# Designing a minibinder for ribosomal protein uL24

The target is large ribosomal subunit protein uL24 from Pseudomonadota.

Target sequence: MKKIRIGDEVVVIAGKDKGKRGTVTAVLNGRDRVLVTNVNMVRKHQKPNPNAGITGGIVDKEMPIHISNVGLYNPQTEKADRVGIKTLEDGRKVRFFKSNNEVVDT

Starting binder sequence: DEEDLEENVEQWIEFLQKYPNPKDGVKKMAYYMSNYYEYLLYIIKYLLKAKKLSKEIKKALSELYKAVEKAAQ

Computed backbone of the complex, before any changes:
């Protein structure tokens, strides 16, 4: 089970975007990177692709950031937090916030 | 990378299945990926093939696909 997953609310904890909050939209596990909404924005020249309906031009896109630069947002503490993984008595694996031991997904 | 694609598809399935109303989940997905319509269309194609997703979720995804595709013209 991965600690950072699609749909997670995360906070950037280091780098140029420190303090920004966003939602994970892609995971790049082979490089320990994620895409996060509105984080690590760059401008790209996008080539037209009529078969895919792409008009092209200059667009803003999120670029992957390393997972060490994000923390999961803990809504109880209102801060970035670290995540642990534990196995419940029924055998299910769940993520929990290390600061208060709350389960991430309820 | 194909291994990352499979993982991302599975995680989007889990994301969409959390929503009691399928249209709400698909709407959230569209909102989060509004800057990435090319990636959004790409992921939806794989989601529509997934056996785990309900017909209602797939109908909402198909409607989103068509709307995004039309708007990109």
């Amino acid at each position: 089970m991965k600690k950072i997953r699609i749909g997670d609310e995360v906070v950037v904890i280091a780098g140029k975007d420190k303090g920004k909050r966003g939602t994970v939209t892609a995971v790049l596990n082979g490089r320990d990177r994620v895409l996060v909404t509105n984080v690590n924005m760059v401008r790209k020249h996008q080539k037209p692709n009529p078969n895919a309906g792409i008009t092209g031009g200059i667009v803003d896109k999120e670029m992957p950031i390393h997972i060490s630069n994000v923390g999961l947002y803990n809504p109880q503490t209102e801060k970035a937090d670290r995540v642990g993984i534990k196995t419940l008595e029924d055998g299910r694996k769940v993520r929990f916030f290390k600061s208060n031991n709350e389960v991430v997904d309820t | 990378d194909e291994e990352d694609l499979e993982e991302n598809v599975e995680q989007w399935i889990e994301f969409l299945q959390k929503y009691p109303n399928p249209k709400d989940g698909v709407k959230k997905m569209a909102y989060y990926m509004s800057n990435y319509y090319e990636y959004l269309l790409y992921i939806i194609k794989y989601l529509l093939k997934a056996k785990k997703l309900s017909k209602e979720i797939k109908k909402a995804l198909s409607e989103l696909y068509k709307a995004v595709e039309k708007a990109a013209q």

All structures and changes in binding described here are computed by a model, not measured.

## Round 1

Problem: What follows from Glu7Ser, in the binder's first helix?

Solution: The variant is a poorer predicted binder, so the starting design remains the running best. Glu7 only grazes the target's Lys2, Arg5, Val27 and Asn29, but serine makes no lasting contact, and binder Gln11 loses its packing on target Val27. A negative charge near that lysine and arginine may help even without a salt bridge.

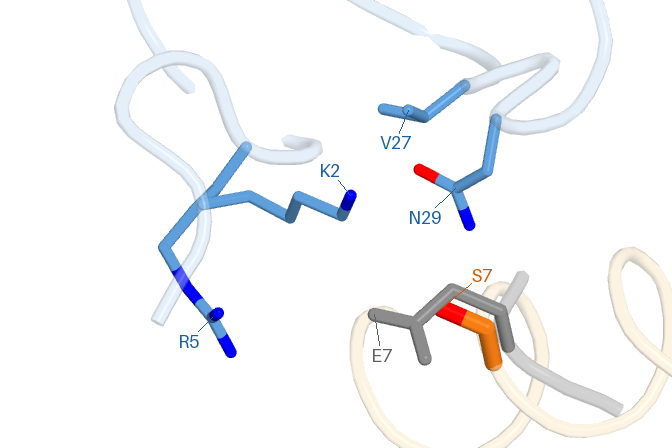
Glu7Ser beside target Lys2, Arg5, Val27 and Asn29, with the old side chain gray, the new one orange and target residues blue. The close-ups each come from a single predicted structure, whose polar contacts are dashed; the text counts only contacts that most of the models share.

## Round 2

Problem: How does Phe15Leu, farther along that helix, fare?

Solution: It is computed to be unfavorable. Phe15 lies against target Gly7, whereas leucine packs on target Ile6. Binder Asp4 gains a hydrogen bond to the target's Gly30 backbone, but binder Trp12 stops packing on target Thr25. Glycine leaves its backbone exposed, and a flat ring probably covers it better.

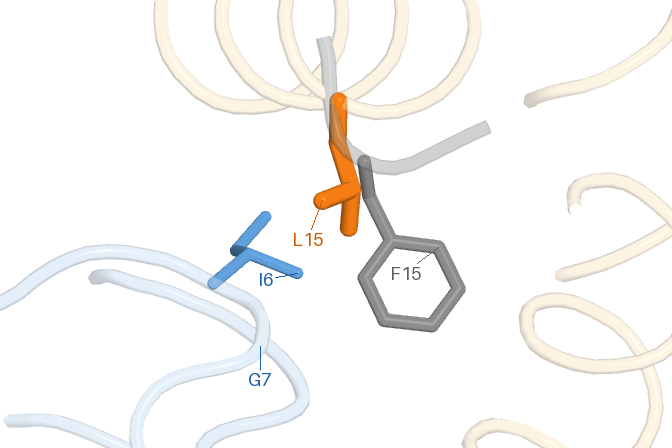
Phe15Leu with target Ile6 and Gly7.

## Round 3

Problem: What happens when Asn8Gly removes a side chain from helix 1?

Solution: The swap is predicted to destabilize the complex greatly. Asn8 packs on the target's Ile6 and Val27 and hydrogen-bonds to the Val27 backbone. With glycine, the model finds no reliable binding arrangement. Losing the amide is a likely cause, and glycine may also loosen the helix.

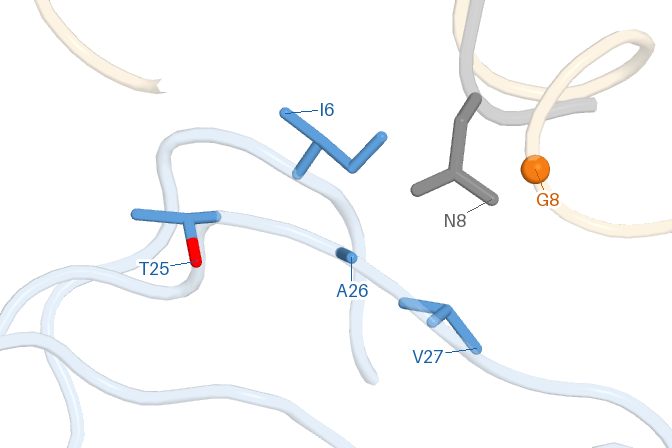
Asn8Gly with target Ile6, Thr25, Ala26 and Val27.

## Round 4

Problem: Trp12Phe trades one aromatic residue for another in helix 1. What is the result?

Solution: The variant is far inferior by the score and cannot be placed on the target with confidence. Trp12 rests on the target's Ile6 and Thr25 and hydrogen-bonds to the Thr25 backbone. Phenylalanine is smaller and lacks the indole NH, so both coverage and hydrogen bonding may suffer.

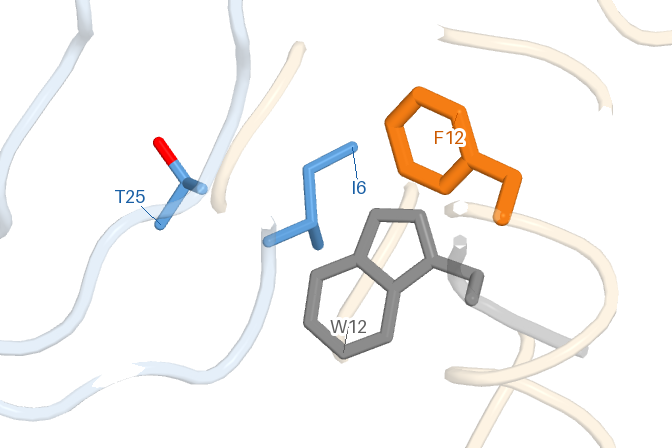
Trp12Phe with target Ile6 and Thr25.

## Round 5

Problem: What comes of Asp4Trp/Glu14Asp/Ala72Ser, spanning helices 1 and 4?

Solution: The combination is computed to be highly unfavorable, and its placement is uncertain. Asp4 packs on target Leu28 and hydrogen-bonds to the target's Asn29 backbone, Glu14 forms a salt bridge with target Arg5, and Ala72 brushes target Gly53. Tryptophan could crowd the first site, or the shorter aspartate could fall short of the arginine, but the effects cannot be separated.

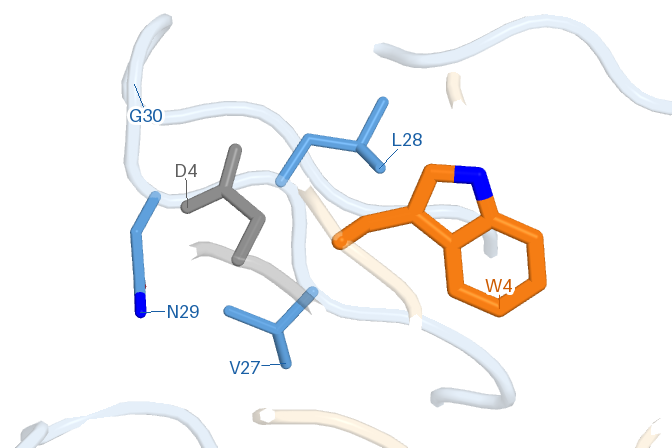
Asp4Trp with target Val27, Leu28, Asn29 and Gly30.

## Round 6

Problem: How does the binder respond to a hydrophobic side chain in Asn8Ile?

Solution: It becomes a much poorer predicted binder, with no dependable docked structure. Isoleucine might seem suited to the target's Ile6 and Val27, but its side chain cannot hydrogen-bond to the Val27 backbone. Since both glycine and isoleucine fare badly, the polar amide probably matters more than simple bulk.

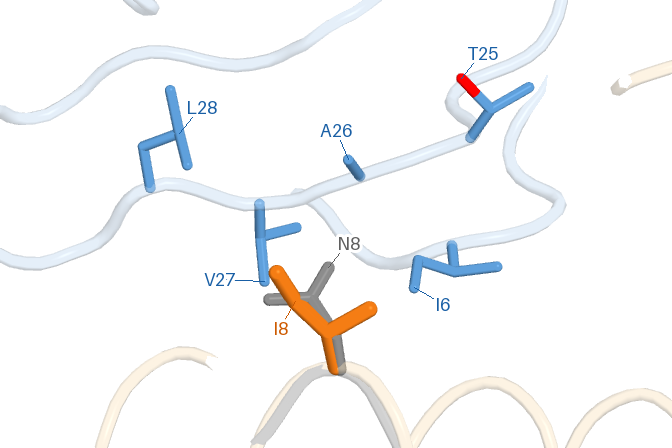
Asn8Ile, laid onto the earlier design's pose, with target Ile6, Thr25, Ala26, Val27 and Leu28.

## Round 7

Problem: Asp4Trp/Gln11Phe/Ala72His adds rings to helices 1 and 4. What do they do?

Solution: Together they are predicted to destabilize the complex severely, leaving no trustworthy pose. Gln11 packs on the target's Arg5, Ile6 and Val27 and hydrogen-bonds to the Ile6 backbone, a bond that a phenyl ring cannot make. Asp4Trp is shared with round 5 and is also a suspect, though no swap here is tested alone.

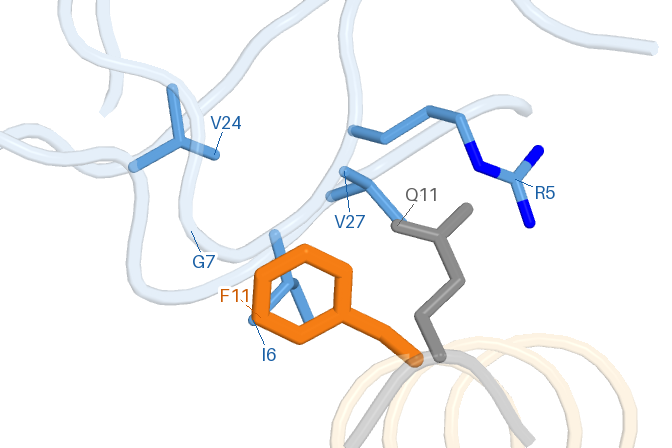
Gln11Phe, laid onto the earlier design's pose, with target Arg5, Ile6, Gly7, Val24 and Val27.

## Round 8

Problem: What is the effect of Asn35Tyr, in the loop after the binder's second helix?

Solution: It is inferior by the score. Asn35 lightly touches the target's Met41, Asp60, Lys61 and Glu62, while tyrosine packs on Glu62 alone. The ring may fit this largely polar patch less well than a small amide, although the contacts give no clear explanation.

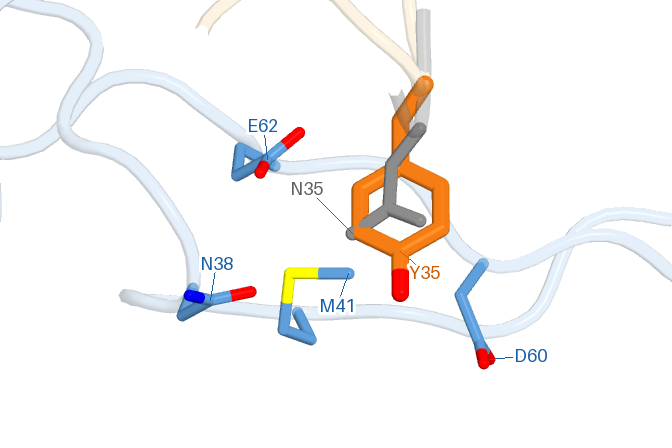
Asn35Tyr with target Asn38, Met41, Asp60 and Glu62.

## Round 9

Problem: Where does Asn8Val/Ala72Thr/Gln73Ser, altering helix 1 and the C-terminal end, leave the design?

Solution: It is a far poorer predicted binder, and the model settles on no convincing pose. Ala72 and Gln73 only skim target Gly53, whereas Asn8 bonds to the target's Val27 backbone. Rounds 3 and 6 make the loss of asparagine the likeliest cause, without proving it.

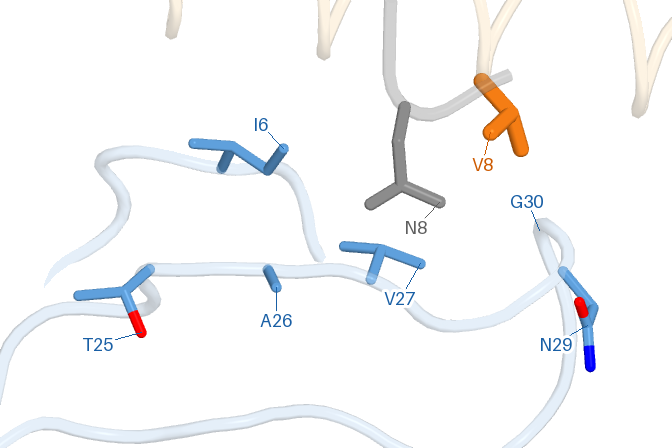
Asn8Val with target Ile6, Thr25, Ala26, Val27, Asn29 and Gly30.

## Round 10

Problem: What does Ala72Ile, in helix 4, do on its own?

Solution: It is predicted to stabilize the complex and joins the running best. Alanine's faint contact with target Gly53 gives way to faint contacts with target Ala52 and Ile54. A larger nonpolar side chain may suit these neighbors, but such light touches explain little of the gain.

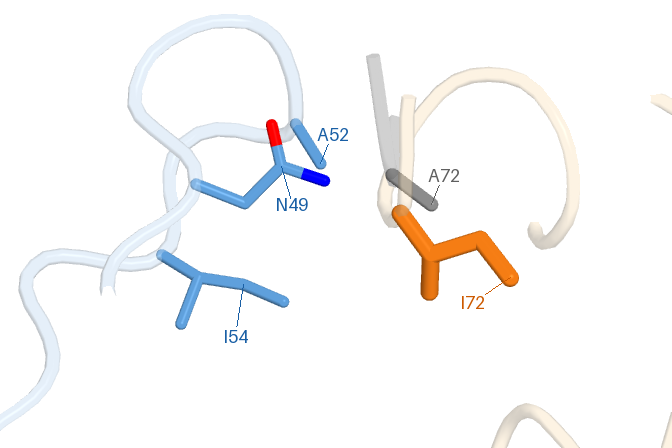
Ala72Ile, with the old binder laid onto the new pose, near target Asn49, Ala52 and Ile54.

## Round 11

Problem: With Ile72 in place, how does Tyr36His fare in the binder's loop?

Solution: The variant is superior by the score and becomes the running best. Tyr36 packs on target Leu35 and hydrogen-bonds to the target's Glu62 backbone. Histidine keeps Leu35, also packs on target Lys61 and Glu62, and hydrogen-bonds to Glu62 itself. The compact, polar ring plausibly fits these charged neighbors better.

Elsewhere, binder Trp12 recovers its bond to the target's Thr25 backbone, absent from the preceding model, and binder Tyr39 packs on target Ala26. Binder Gln11 loses target Val27, and binder Lys18 loses a salt bridge with target Asp105.

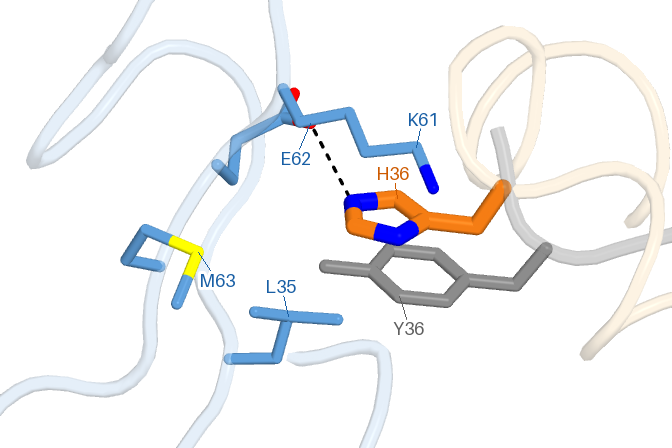
Tyr36His with target Leu35, Lys61, Glu62 and Met63.

## Round 12

Problem: What happens with Tyr32Ile, in helix 2?

Solution: The swap is computed to be unfavorable. Tyr32 spans the target's Thr23 and Thr37, while isoleucine sits on Thr23 and Thr25. Binder Trp12 loses both its packing and its hydrogen bond at target Thr25, and binder His36 leaves target Leu35. The branched side chain may disturb how its neighbors sit.

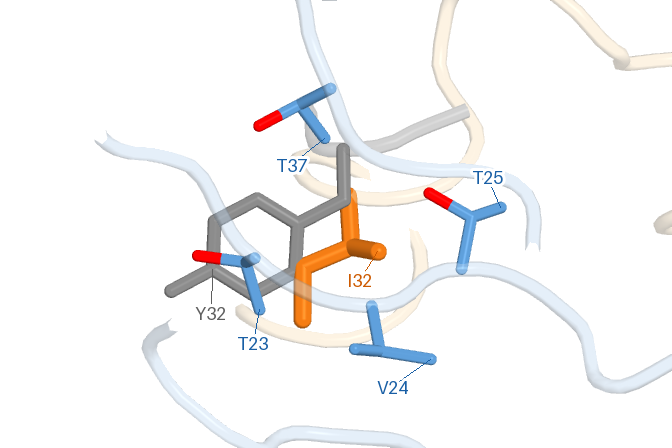
Tyr32Ile with target Thr23, Val24, Thr25 and Thr37.

## Round 13

Problem: What is the outcome of Tyr32Ile/Tyr42Ile/Ala71Lys, across helices 2, 3 and 4?

Solution: The score is about level, and the running best stays. The losses of round 12 recur, but the backbone of Ile32 now hydrogen-bonds to target Thr25, binder Lys18 pairs with target Asp105, and binder Asn35 packs on target Glu62. These gains may offset the losses. Positions 42 and 71 make no sustained target contact before or after, so their roles are unclear.

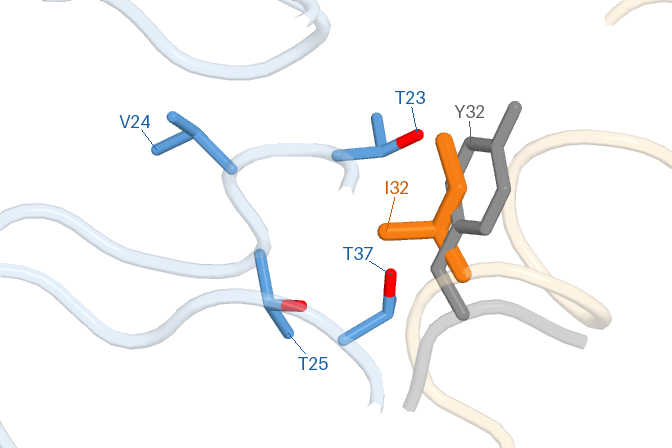
Tyr32Ile, in the round 13 variant, with target Thr23, Val24, Thr25 and Thr37.

## Round 14

Problem: Glu7Asp shortens a side chain in helix 1 while keeping its charge. What follows?

Solution: It is computed to be roughly neutral and is not carried forward. Glutamate's loose contacts give way to a hydrogen bond with target Asn29, and binder Asp4 gains one there too. Extra bonds evidently need not improve the prediction. Taken with round 1, this suggests that charge matters more than length here.

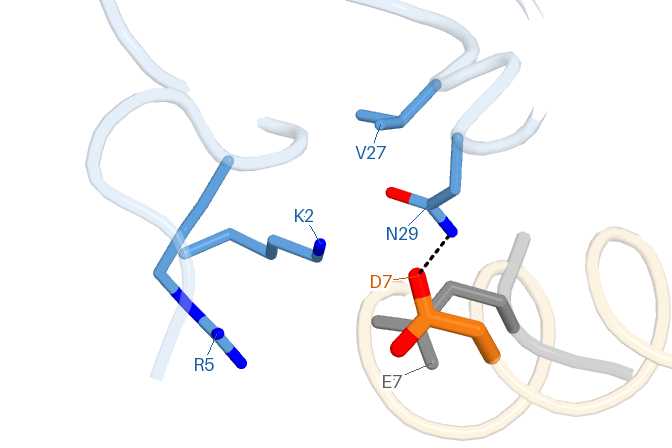
Glu7Asp with target Lys2, Arg5, Val27 and Asn29.

## Round 15

Problem: How does Trp12Ser, a small polar replacement in helix 1, fare?

Solution: It is predicted to destabilize the complex markedly. Serine merely grazes target Ile6 and gives up target Thr25, and the binder shifts. Binder Tyr32 leaves target Thr37 and reaches Ile6, while binder His36 and Tyr39 lose packing on target Glu62 and Ala26, respectively. Binder Gln11 and Lys18 regain target Val27 and Asp105, but this does not compensate. As in round 4, the indole appears to anchor the pose.

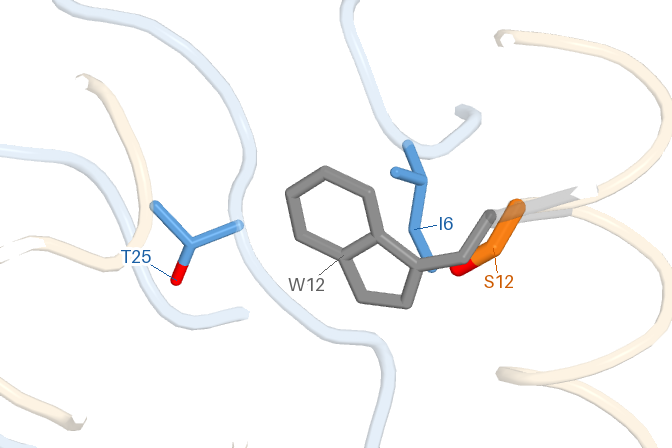
Trp12Ser with target Ile6 and Thr25.

## Round 16

Problem: What results from Tyr32Ile/Ala60Tyr/Ala71Lys, in helices 2 and 4?

Solution: The variant is a poorer predicted binder. Ile32 again sits on target Thr23 and Thr25, now without its backbone bond, and positions 60 and 71 make no lasting target contact. Binder Gln11 regains target Val27, but binder Trp12 loses its bond to target Thr25, and binder His36 and Tyr39 leave target Leu35 and Ala26. The resemblance to round 12 points tentatively to Ile32.

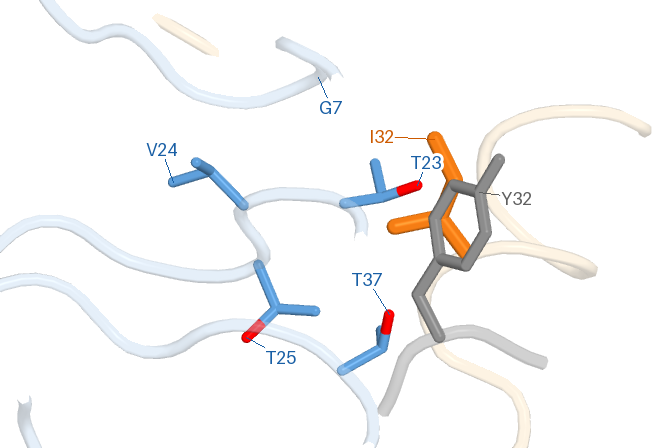
Tyr32Ile, in the round 16 variant, with target Gly7, Thr23, Val24, Thr25 and Thr37.

## Round 17

Problem: What does Asp24Glu/Ala50Ser/Ala71Lys do in helix 2, a loop and helix 4?

Solution: The combination is superior by the score and becomes the running best. None of these positions holds a steady target contact before or after, and binder Tyr39 loses its packing on target Ala26, so the contacts do not explain the gain. An effect on the binder's own fold is possible, but no single swap can take the credit.

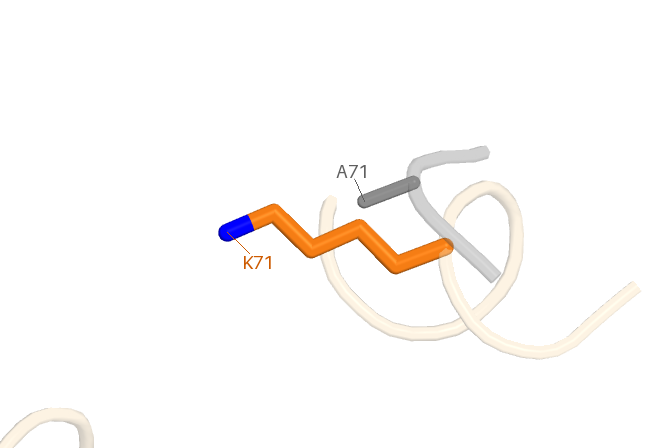
Ala71Lys, with no target residue close enough to be drawn.

## What the target wants from a binder

The best design carries Asp24Glu/Tyr36His/Ala50Ser/Ala71Lys/Ala72Ile. It is a far better predicted binder than the start, and its interface is modelled with confidence.

Final binder sequence: DEEDLEENVEQWIEFLQKYPNPKEGVKKMAYYMSNHYEYLLYIIKYLLKSKKLSKEIKKALSELYKAVEKKIQ

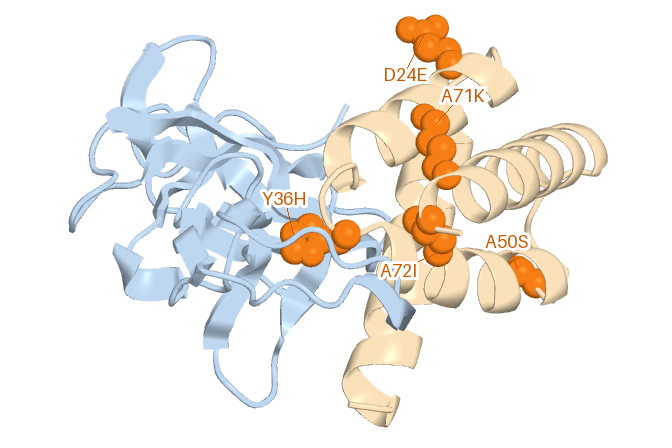
The final complex, with the target pale blue, the binder pale orange and side chains that differ from the start as orange spheres.

The predictions favor a first helix whose side chains both pack against the target and hydrogen-bond to its backbone. Binder Asn8 supplies an amide at target Val27, and binder Trp12 a broad ring with a donor at target Thr25. Binder Asp4 and Gln11 bond to the backbones of target Asn29 and Ile6, and binder Glu14 pairs with target Arg5, though these positions are tested only in combinations. A flat ring at binder position 15 and an acid at position 7 are also preferred.

Farther along the binder, the predictions favor Tyr32 across the target's Thr23, Thr25 and Thr37, with binder Met33 also on Thr25. Compact polar residues, binder Asn35 and His36, suit target Lys61 and Glu62, and isoleucine is preferred to alanine at the binder's peripheral position 72.

The computed results argue against shrinking the binder's Trp12 or Phe15, removing its charge at position 7, and placing tyrosine at 35 or isoleucine at 32. They also warn strongly against trading the amide of binder Asn8 for a nonpolar side chain, even though the target residues around it are hydrophobic.